Biochemist: How does the starting design, a 64-residue minibinder, sit on its target, a bacterial PBP domain-containing protein?

Target: MIKIYLRCLLGTLWLCVVSPGFAEDTPVVVVNSITYPNAFLSQNAITAIFGMRLRKWEDGSPIKVFVMPDGNPIHIAFSKYVLRVFPYQLRSAWNRLVFSGTGEEPMIVESEEKMREAISSTPGAIGYLSRSMLNESVKAISND

Starting design: NNLTEKEMRKIVKYIFEDLGVKDYDDLFDEIEEYLKKKVSEKNKPKYQYKIYNLADEYIEEQEQ

The two are predicted to dock like this:
């Protein structure tokens, strides 16, 4: 005799799908506030800079590119939503440049605090930060 | 050696329409090769930024 023990334990189904409040934290491009006063970079320029294909600012001064490690969530978000590439594609592009001797890989910083410090203290620097991490020590580039 | 905006728009159109370039690496290769032949190393960054901007405009026009 099989008794049905699978009853709705309580008529109330609380499917509590709690998503973390994560609004407006899409990473933005940031630059050293003194070295590049232009508030606009085209999407192709941003992609070429972080791809290490564009190595000089418009005035001929060198660009210092900072990124976080490939597995870092902010780097992943920046790669996917700002550059429109997967992190492995970006790594592959850098490795190709280094292997062929035609370029360099970016400098690595381990946290957003380190990114902000590197950008604010390094002439010609460019990187990225969550919007929540912005302050007046760096300049956010608008591409809206 | 100075490039005009007309010449830069023409190379952007050629790259996308005649060569059928589909990815960033090929786009950047074609632009770098063009500039290597057309302008001095001193002026190259100036024209790279301009051509990259024009290429972005071209892409946006196609997405509309």
């Amino acid at each position: 005799m099989i008794k049905i023990y699978l009853r709705c334990l309580l008529g109330t189904l609380w499917l509590c799908v709690v998503s973390p409040g994560f609004a407006e934290d899409t990473p933005v491009v940031v630059v050293n506030s003194i070295t590049y006063p232009n508030a606009f970079l085209s999407q192709n320029a941003i992609t070429a800079i972080f791809g290490m294909r564009l190595r000089k600012w418009e005035d001929g001064s060198p660009i210092k590119v900072f990124v976080m490690p490939d597995g870092n969530p902010i780097h992943i978000a920046f790669s996917k939503y700002v550059l429109r590439v997967f992190p492995y594609q970006l790594r592959s592009a850098w490795n190709r440049l280094v292997f062929s001797g035609t370029g360099e890989e970016p400098m690595i910083v381990e946290s957003e605090e380190k990114m902000r410090e590197a950008i604010s203290s390094t002439p010609g620097a460019i990187g990225y930060l969550s919007r929540s991490m912005l302050n007046e020590s760096v300049k956010a580039i608008s591409n809206d | 050696n100075n490039l005009t905006e007309k010449e830069m728009r023409k190379i952007v159109k050629y790259i996308f329409e005649d060569l059928g370039v589909k990815d960033y690496d090929d786009l950047f290769d074609e632009i770098e090769e063009y500039l290597k032949k057309k302008v001095s190393e001193k002026n190259k960054p100036k024209y790279q930024y301009k051509i990259y901007n024009l290429a972005d405009e071209y892409i946006e026009e196609q997405e509309q």

Structural biologist: Its Tyr24 and Phe28 lie against target Thr47, while its Asp25, Asp29 and Glu32 form salt bridges with target Arg53. From its third helix, Tyr49 and Tyr52 cover target Ala45 and Leu54. All structures and binding changes here are computed by a model, not measured.

Biochemist: What does the candidate Y24I/F28T do?

Structural biologist: It replaces the rings resting on target Thr47, of which Phe28 also meets target Ala48 and Arg53. The predicted effect is strongly negative. No reliable bound arrangement emerges, perhaps because the smaller, branched side chains cannot cover that surface.

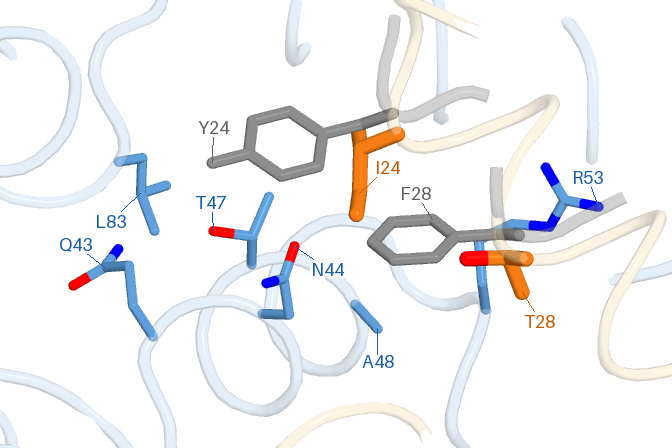
Y24I/F28T near target Thr47, Ala48 and Arg53, with old side chains gray, new ones orange and target residues blue. Here and below, any dashes link polar atoms that lie close in one sampled model; the text follows the consensus of the predictions, so the two can differ.

Biochemist: And Y24F/E30Y?

Structural biologist: Tyr24, in a binder loop, touches target Thr47; binder Glu30 has no lasting target contact. This candidate comes out ahead in the prediction and becomes the parent sequence, the basis for further substitutions. Phe24 reaches target Thr47, Gly51, Val85, Leu90 and Ala93, although binder Tyr52 loses a backbone hydrogen bond to target Asn44. That largely nonpolar patch plausibly prefers a ring without a hydroxyl. Tyr30 finds no steady partner but could contribute indirectly.

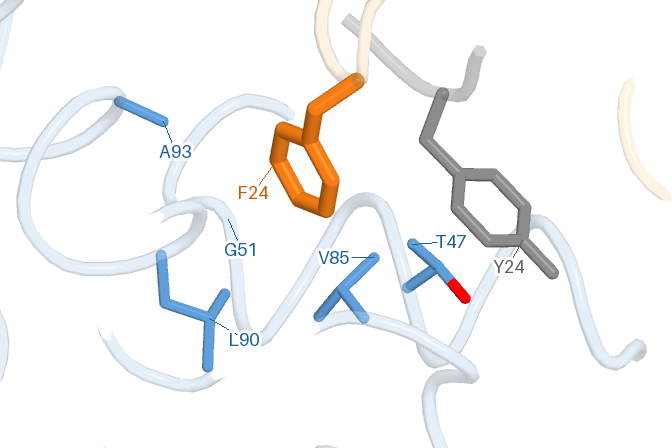
Y24F among target Thr47, Val85, Leu90 and Ala93, with the old binder laid onto the new pose.

Biochemist: What about D29W/Q48M?

Structural biologist: Asp29 now pairs with target Arg53 and Arg96, and Gln48 leans on target Leu54. The pair is predicted to weaken binding greatly. Met48 keeps the leucine contact, but Trp29 only grazes Arg53, so the salt bridges seem to be given up for little return.

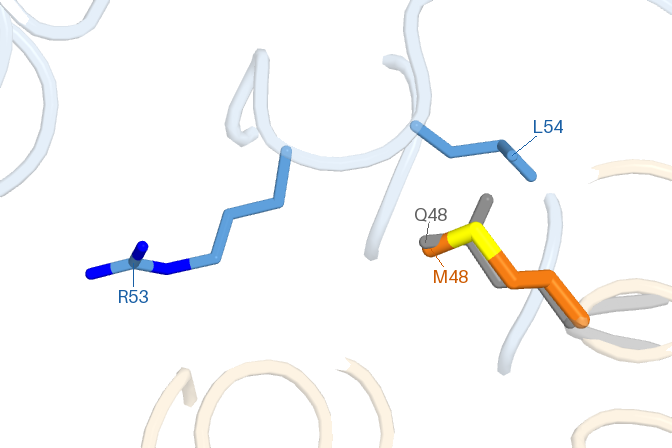
Q48M beside target Arg53 and Leu54.

Biochemist: How does D29Y/K46A fare?

Structural biologist: It removes the same salt bridges, plus Lys46's faint contact with target Glu58. It is a better predicted binder and becomes the parent sequence. Tyr29 and Asp25 lie against target Arg53, while Phe24 gains target Gln89 and Phe28 gains target Asn44. The wider packing may repay the lost charge pairing, though neither substitution can be credited alone.

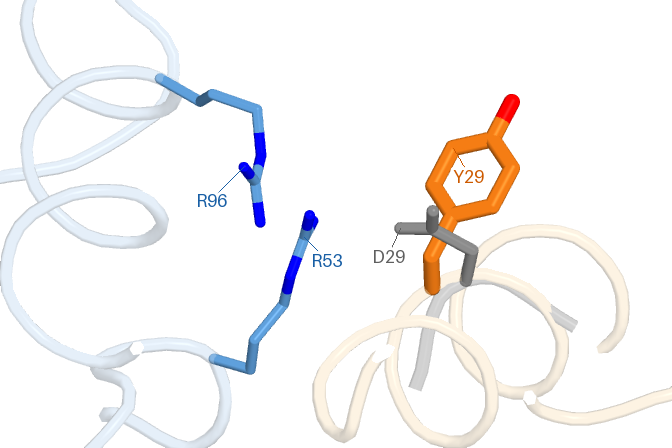
D29Y with target Arg53 and Arg96.

Biochemist: What happens with Y29Q/P45F?

Structural biologist: Tyr29 rests on target Arg53, and Pro45 on target Lys56. The change is expected to hurt badly. Both new residues keep those partners, while binder Tyr49 loses target Leu41 and Asp25 gains target Ala93. These modest shifts do not explain so large a drop.

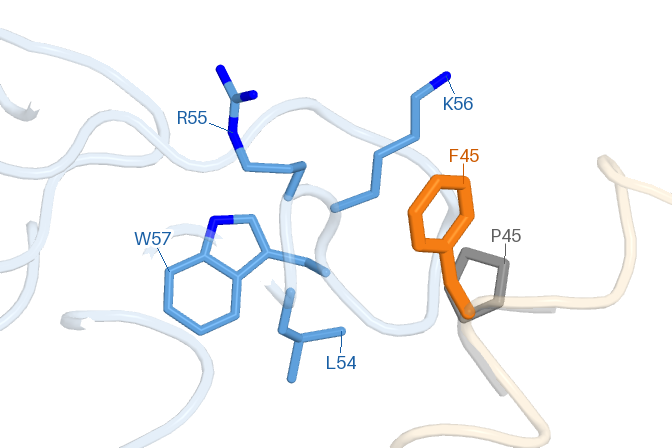
P45F near target Leu54, Lys56 and Trp57.

Biochemist: And I11F/Y52F?

Structural biologist: Ile11, in the binder's first helix, has no steady target partner; Tyr52 covers target Asn44, Ala45, Ala48 and Leu54. The candidate comes out far behind in the prediction, with no dependable placement on the target. The missing hydroxyl may matter, or the bulkier Phe11 may disturb the binder's fold.

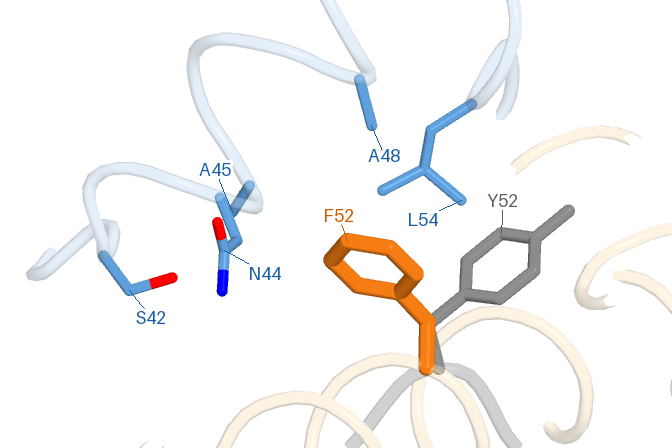
Y52F with target Asn44, Ala45, Ala48 and Leu54.

Biochemist: What does Y49V/E63V give?

Structural biologist: Tyr49 sits among target Leu41, Ala45, Leu54, Trp57 and Glu58 and hydrogen-bonds to the backbone of target Lys56. Binder Glu63 has no persistent contact. This is a much poorer predicted binder, and its position is uncertain. Valine is probably too short to fill the ring's place, though its effect is not isolated.

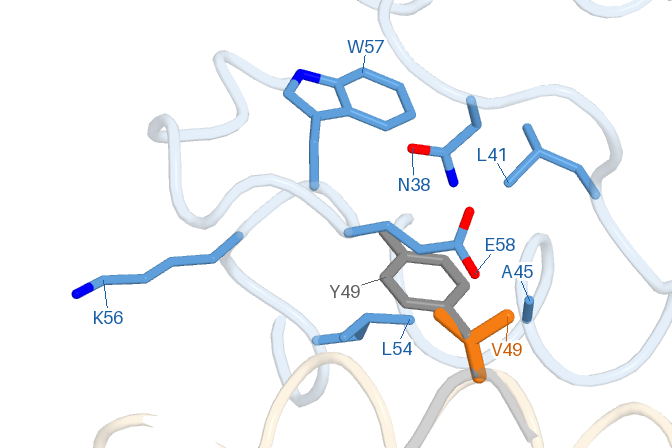
Y49V near target Leu41, Leu54 and Trp57, with the variant laid onto the earlier design's pose.

Biochemist: How about Y29E/D56H?

Structural biologist: Tyr29 contacts target Arg53. Binder Asp56 nestles against target Ser42, Gln43 and Asn44, hydrogen-bonding to the backbone of the latter two and to the Asn44 side chain. The predicted effect is sharply negative, and no convincing complex forms. A small carboxylate suits backbone amides at the start of a helix, and histidine may be a poor substitute; losing the Tyr29 ring could add to the cost.

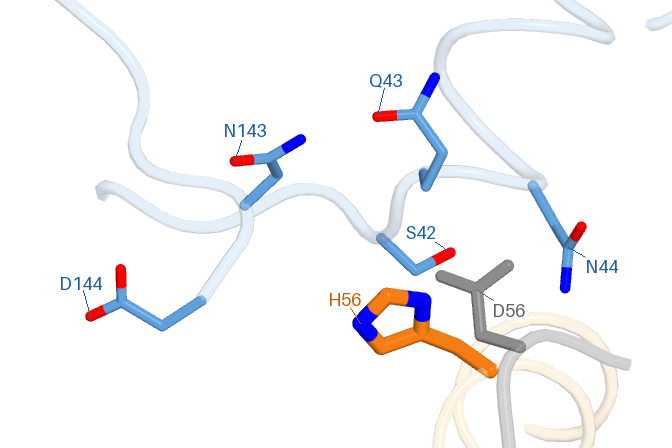
D56H beside target Ser42, Gln43 and Asn44.

Biochemist: What is the result of F24L/F28H?

Structural biologist: Phe24 spans target Thr47, Val85, Gln89, Leu90 and Ala93, and Phe28 covers target Asn44, Thr47, Ala48 and Arg53. These substitutions are predicted to weaken binding substantially. Leu24 merely brushes its patch. His28 shifts to target Arg53 and Leu54, hydrogen-bonding to the arginine's backbone, and binder Tyr29 loses that arginine. The new bond apparently cannot replace broad nonpolar packing.

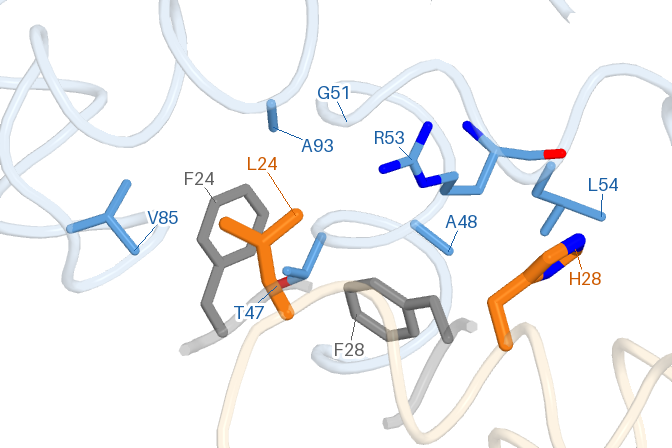
F24L/F28H with target Thr47, Arg53, Leu54, Val85 and Ala93.

Biochemist: And P45D/Y49F?

Structural biologist: Pro45 touches target Lys56, whose backbone also hydrogen-bonds with binder Tyr49. The combination is expected to hurt severely. Without a trustworthy pose the cause is open: it could be the lost hydroxyl, or a charge replacing the rigid proline in the binder's third helix.

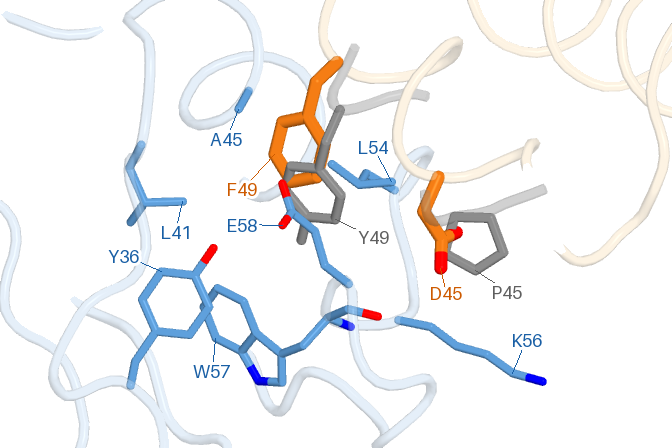
P45D/Y49F near target Leu54, Lys56, Trp57 and Glu58.

Biochemist: What about A46K/Y49F?

Structural biologist: Binder Ala46 has no stable contact, and Tyr49 holds its site beside target Leu54 and Trp57. The predicted effect is positive, making this the parent sequence. Phe49 keeps all the ring's packing partners without the hydrogen bond, the restored Lys46 skims target Glu58, and binder Leu27 gains target Asn44. The ring thus seems more important than its hydroxyl, which casts suspicion on Asp45 in the previous candidate, although position 46 differs too.

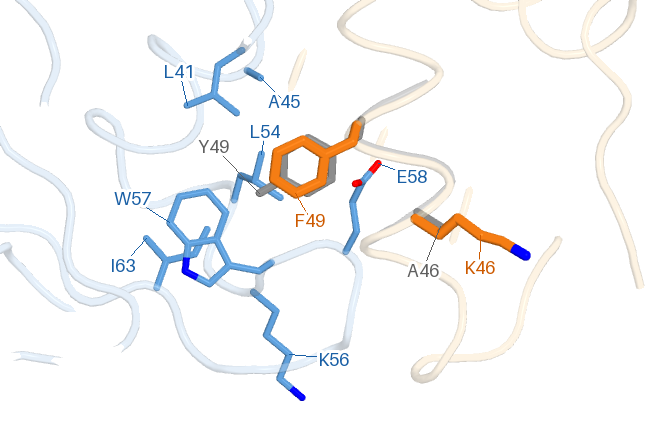
A46K/Y49F with target Leu41, Leu54, Trp57 and Glu58.

Biochemist: How does F24Y/Q48H compare?

Structural biologist: Phe24 occupies the patch around target Val85 and Leu90, and Gln48 meets target Leu54. In the prediction it falls far behind, with no well-defined binding mode. Burying a hydroxyl in that patch may be costly, but the starting design does dock with Tyr24, so His48 may share the blame.

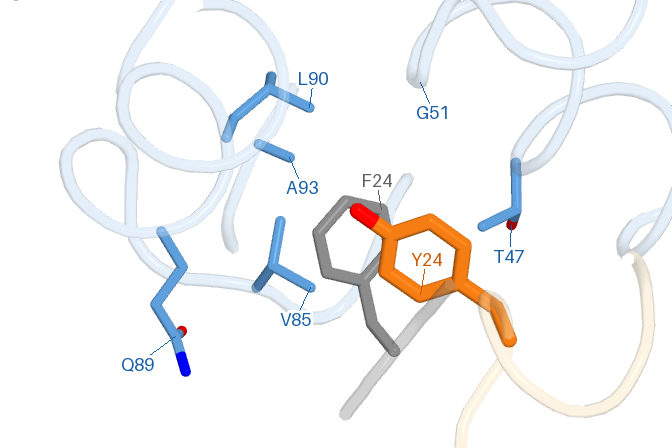
F24Y among target Thr47, Val85, Gln89, Leu90 and Ala93.

Biochemist: What does I11F/Y52F do in this parent sequence?

Structural biologist: Binder Ile11 still lacks a steady contact, and Tyr52 still lies over target Asn44, Ala45, Ala48 and Leu54. Again the pair is predicted to weaken binding greatly, and the binder cannot be placed reliably. The penalty carries across both backgrounds, but the two substitutions remain unseparated.

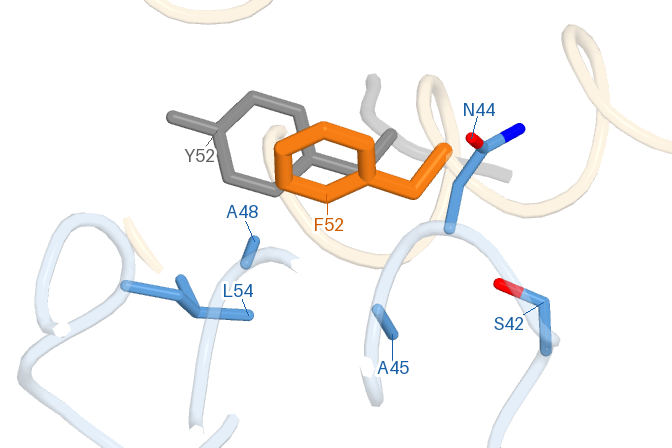
Y52F near target Ser42, Asn44, Ala48 and Leu54.

Biochemist: And Y29D/Y52F?

Structural biologist: Tyr29 by now only brushes target Arg53, while Tyr52 has the same partners. The result is a far poorer predicted binder. Asp29 regains a salt bridge to Arg53, but Phe52 loses target Ala45, and Phe24 leaves target Val85, Gln89 and Leu90 for Asn44 and Ala48. That displacement may outweigh the charge pair. Y52F looks suspect here even without Phe11, though it is still not isolated.

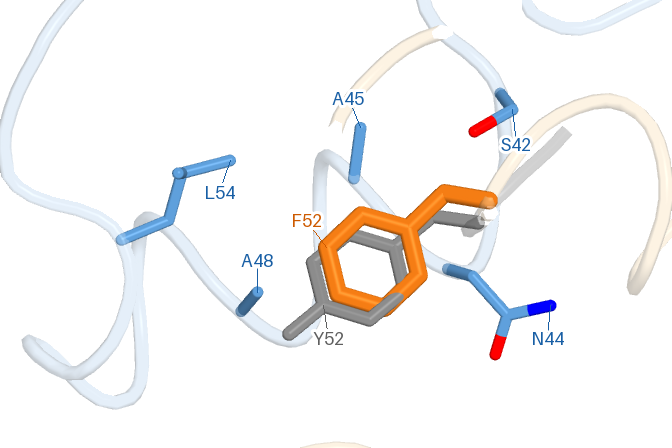
Y52F beside target Asn44, Ala45, Ala48 and Leu54.

Biochemist: What comes of F28V/K46S?

Structural biologist: Phe28 lies across target Asn44, Thr47, Ala48 and Arg53, whereas Lys46 hardly reaches target Glu58. The predicted effect is heavily negative, leaving no credible pose. Since favorable candidates carry either alanine or lysine at binder position 46, the lost ring is the likelier cause.

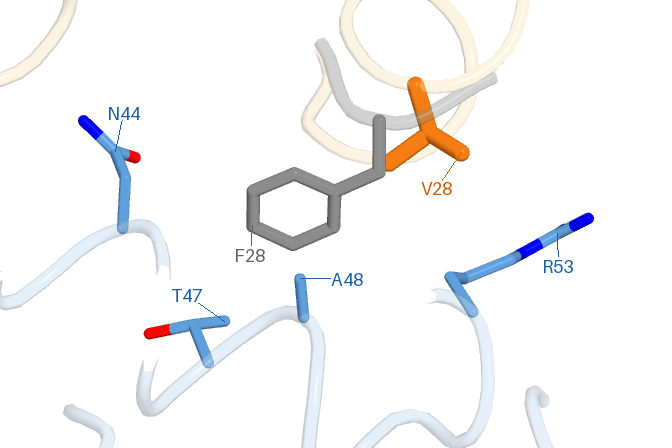
F28V with target Asn44, Thr47, Ala48 and Arg53.

Biochemist: How about D25E/F28W?

Structural biologist: Asp25 forms salt bridges with target Arg53 and Arg96, near Phe28's site on target Thr47 and Ala48. Enlarging both is expected to hurt considerably. Glu25 keeps the bridges and touches target Ala93, and Trp28 trades target Asn44 for Gly51. Meanwhile Phe24 loses target Leu90 and Ala93, suggesting that the larger neighbors crowd it out of place.

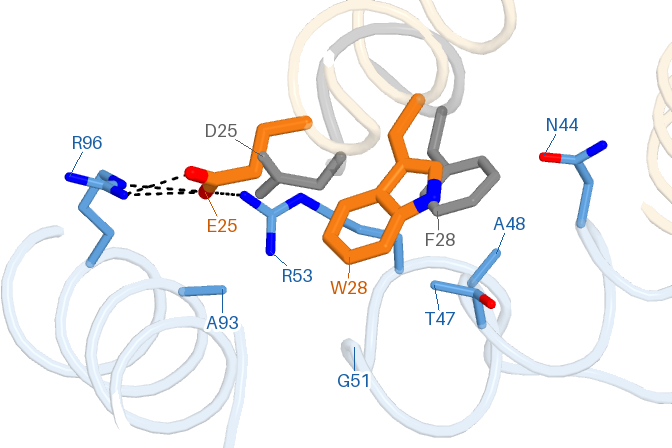
D25E/F28W near target Thr47, Gly51, Arg53, Ala93 and Arg96.

Biochemist: Which design is best overall?

Structural biologist: The A46K/Y49F candidate, which comes out far ahead of the start in the prediction. With Lys46 restored, its net substitutions are Y24F/D29Y/E30Y/Y49F.

Final design: NNLTEKEMRKIVKYIFEDLGVKDFDDLFYYIEEYLKKKVSEKNKPKYQFKIYNLADEYIEEQEQ

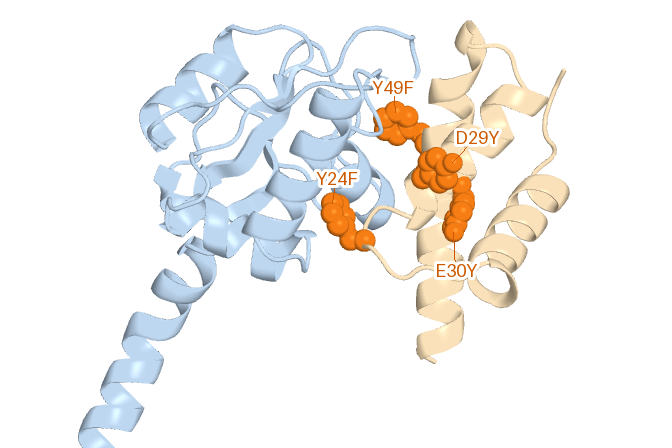
The whole final complex, with the target pale blue, the binder pale orange and side chains that differ from the start as orange spheres.

Biochemist: So what does this target want from a binder?

Structural biologist: The predictions favor well-fitted aromatic rings: Phe24 against target Val85, Leu90 and Ala93; Phe28 over target Thr47 and Ala48; Phe49 among target Leu41, Leu54 and Trp57, where tyrosine also fits; and Tyr52 across target Asn44, Ala45 and Ala48. Around them they favor acidic side chains, with Asp25 pairing with target Arg53 and Arg96, Glu32 with target Arg53, and Asp56 hydrogen-bonding to target Gln43 and Asn44. They also favor keeping the binder's Tyr29, Pro45 and Gln48, although contacts explain those less well.

They disfavor shrinking the rings at binder positions 24, 28 and 49, enlarging 25 and 28 together, and every combination containing Y52F. An added salt bridge or hydrogen bond does not appear to make up for lost packing around Phe24. Because all substitutions come in pairs, each single-position preference remains an inference.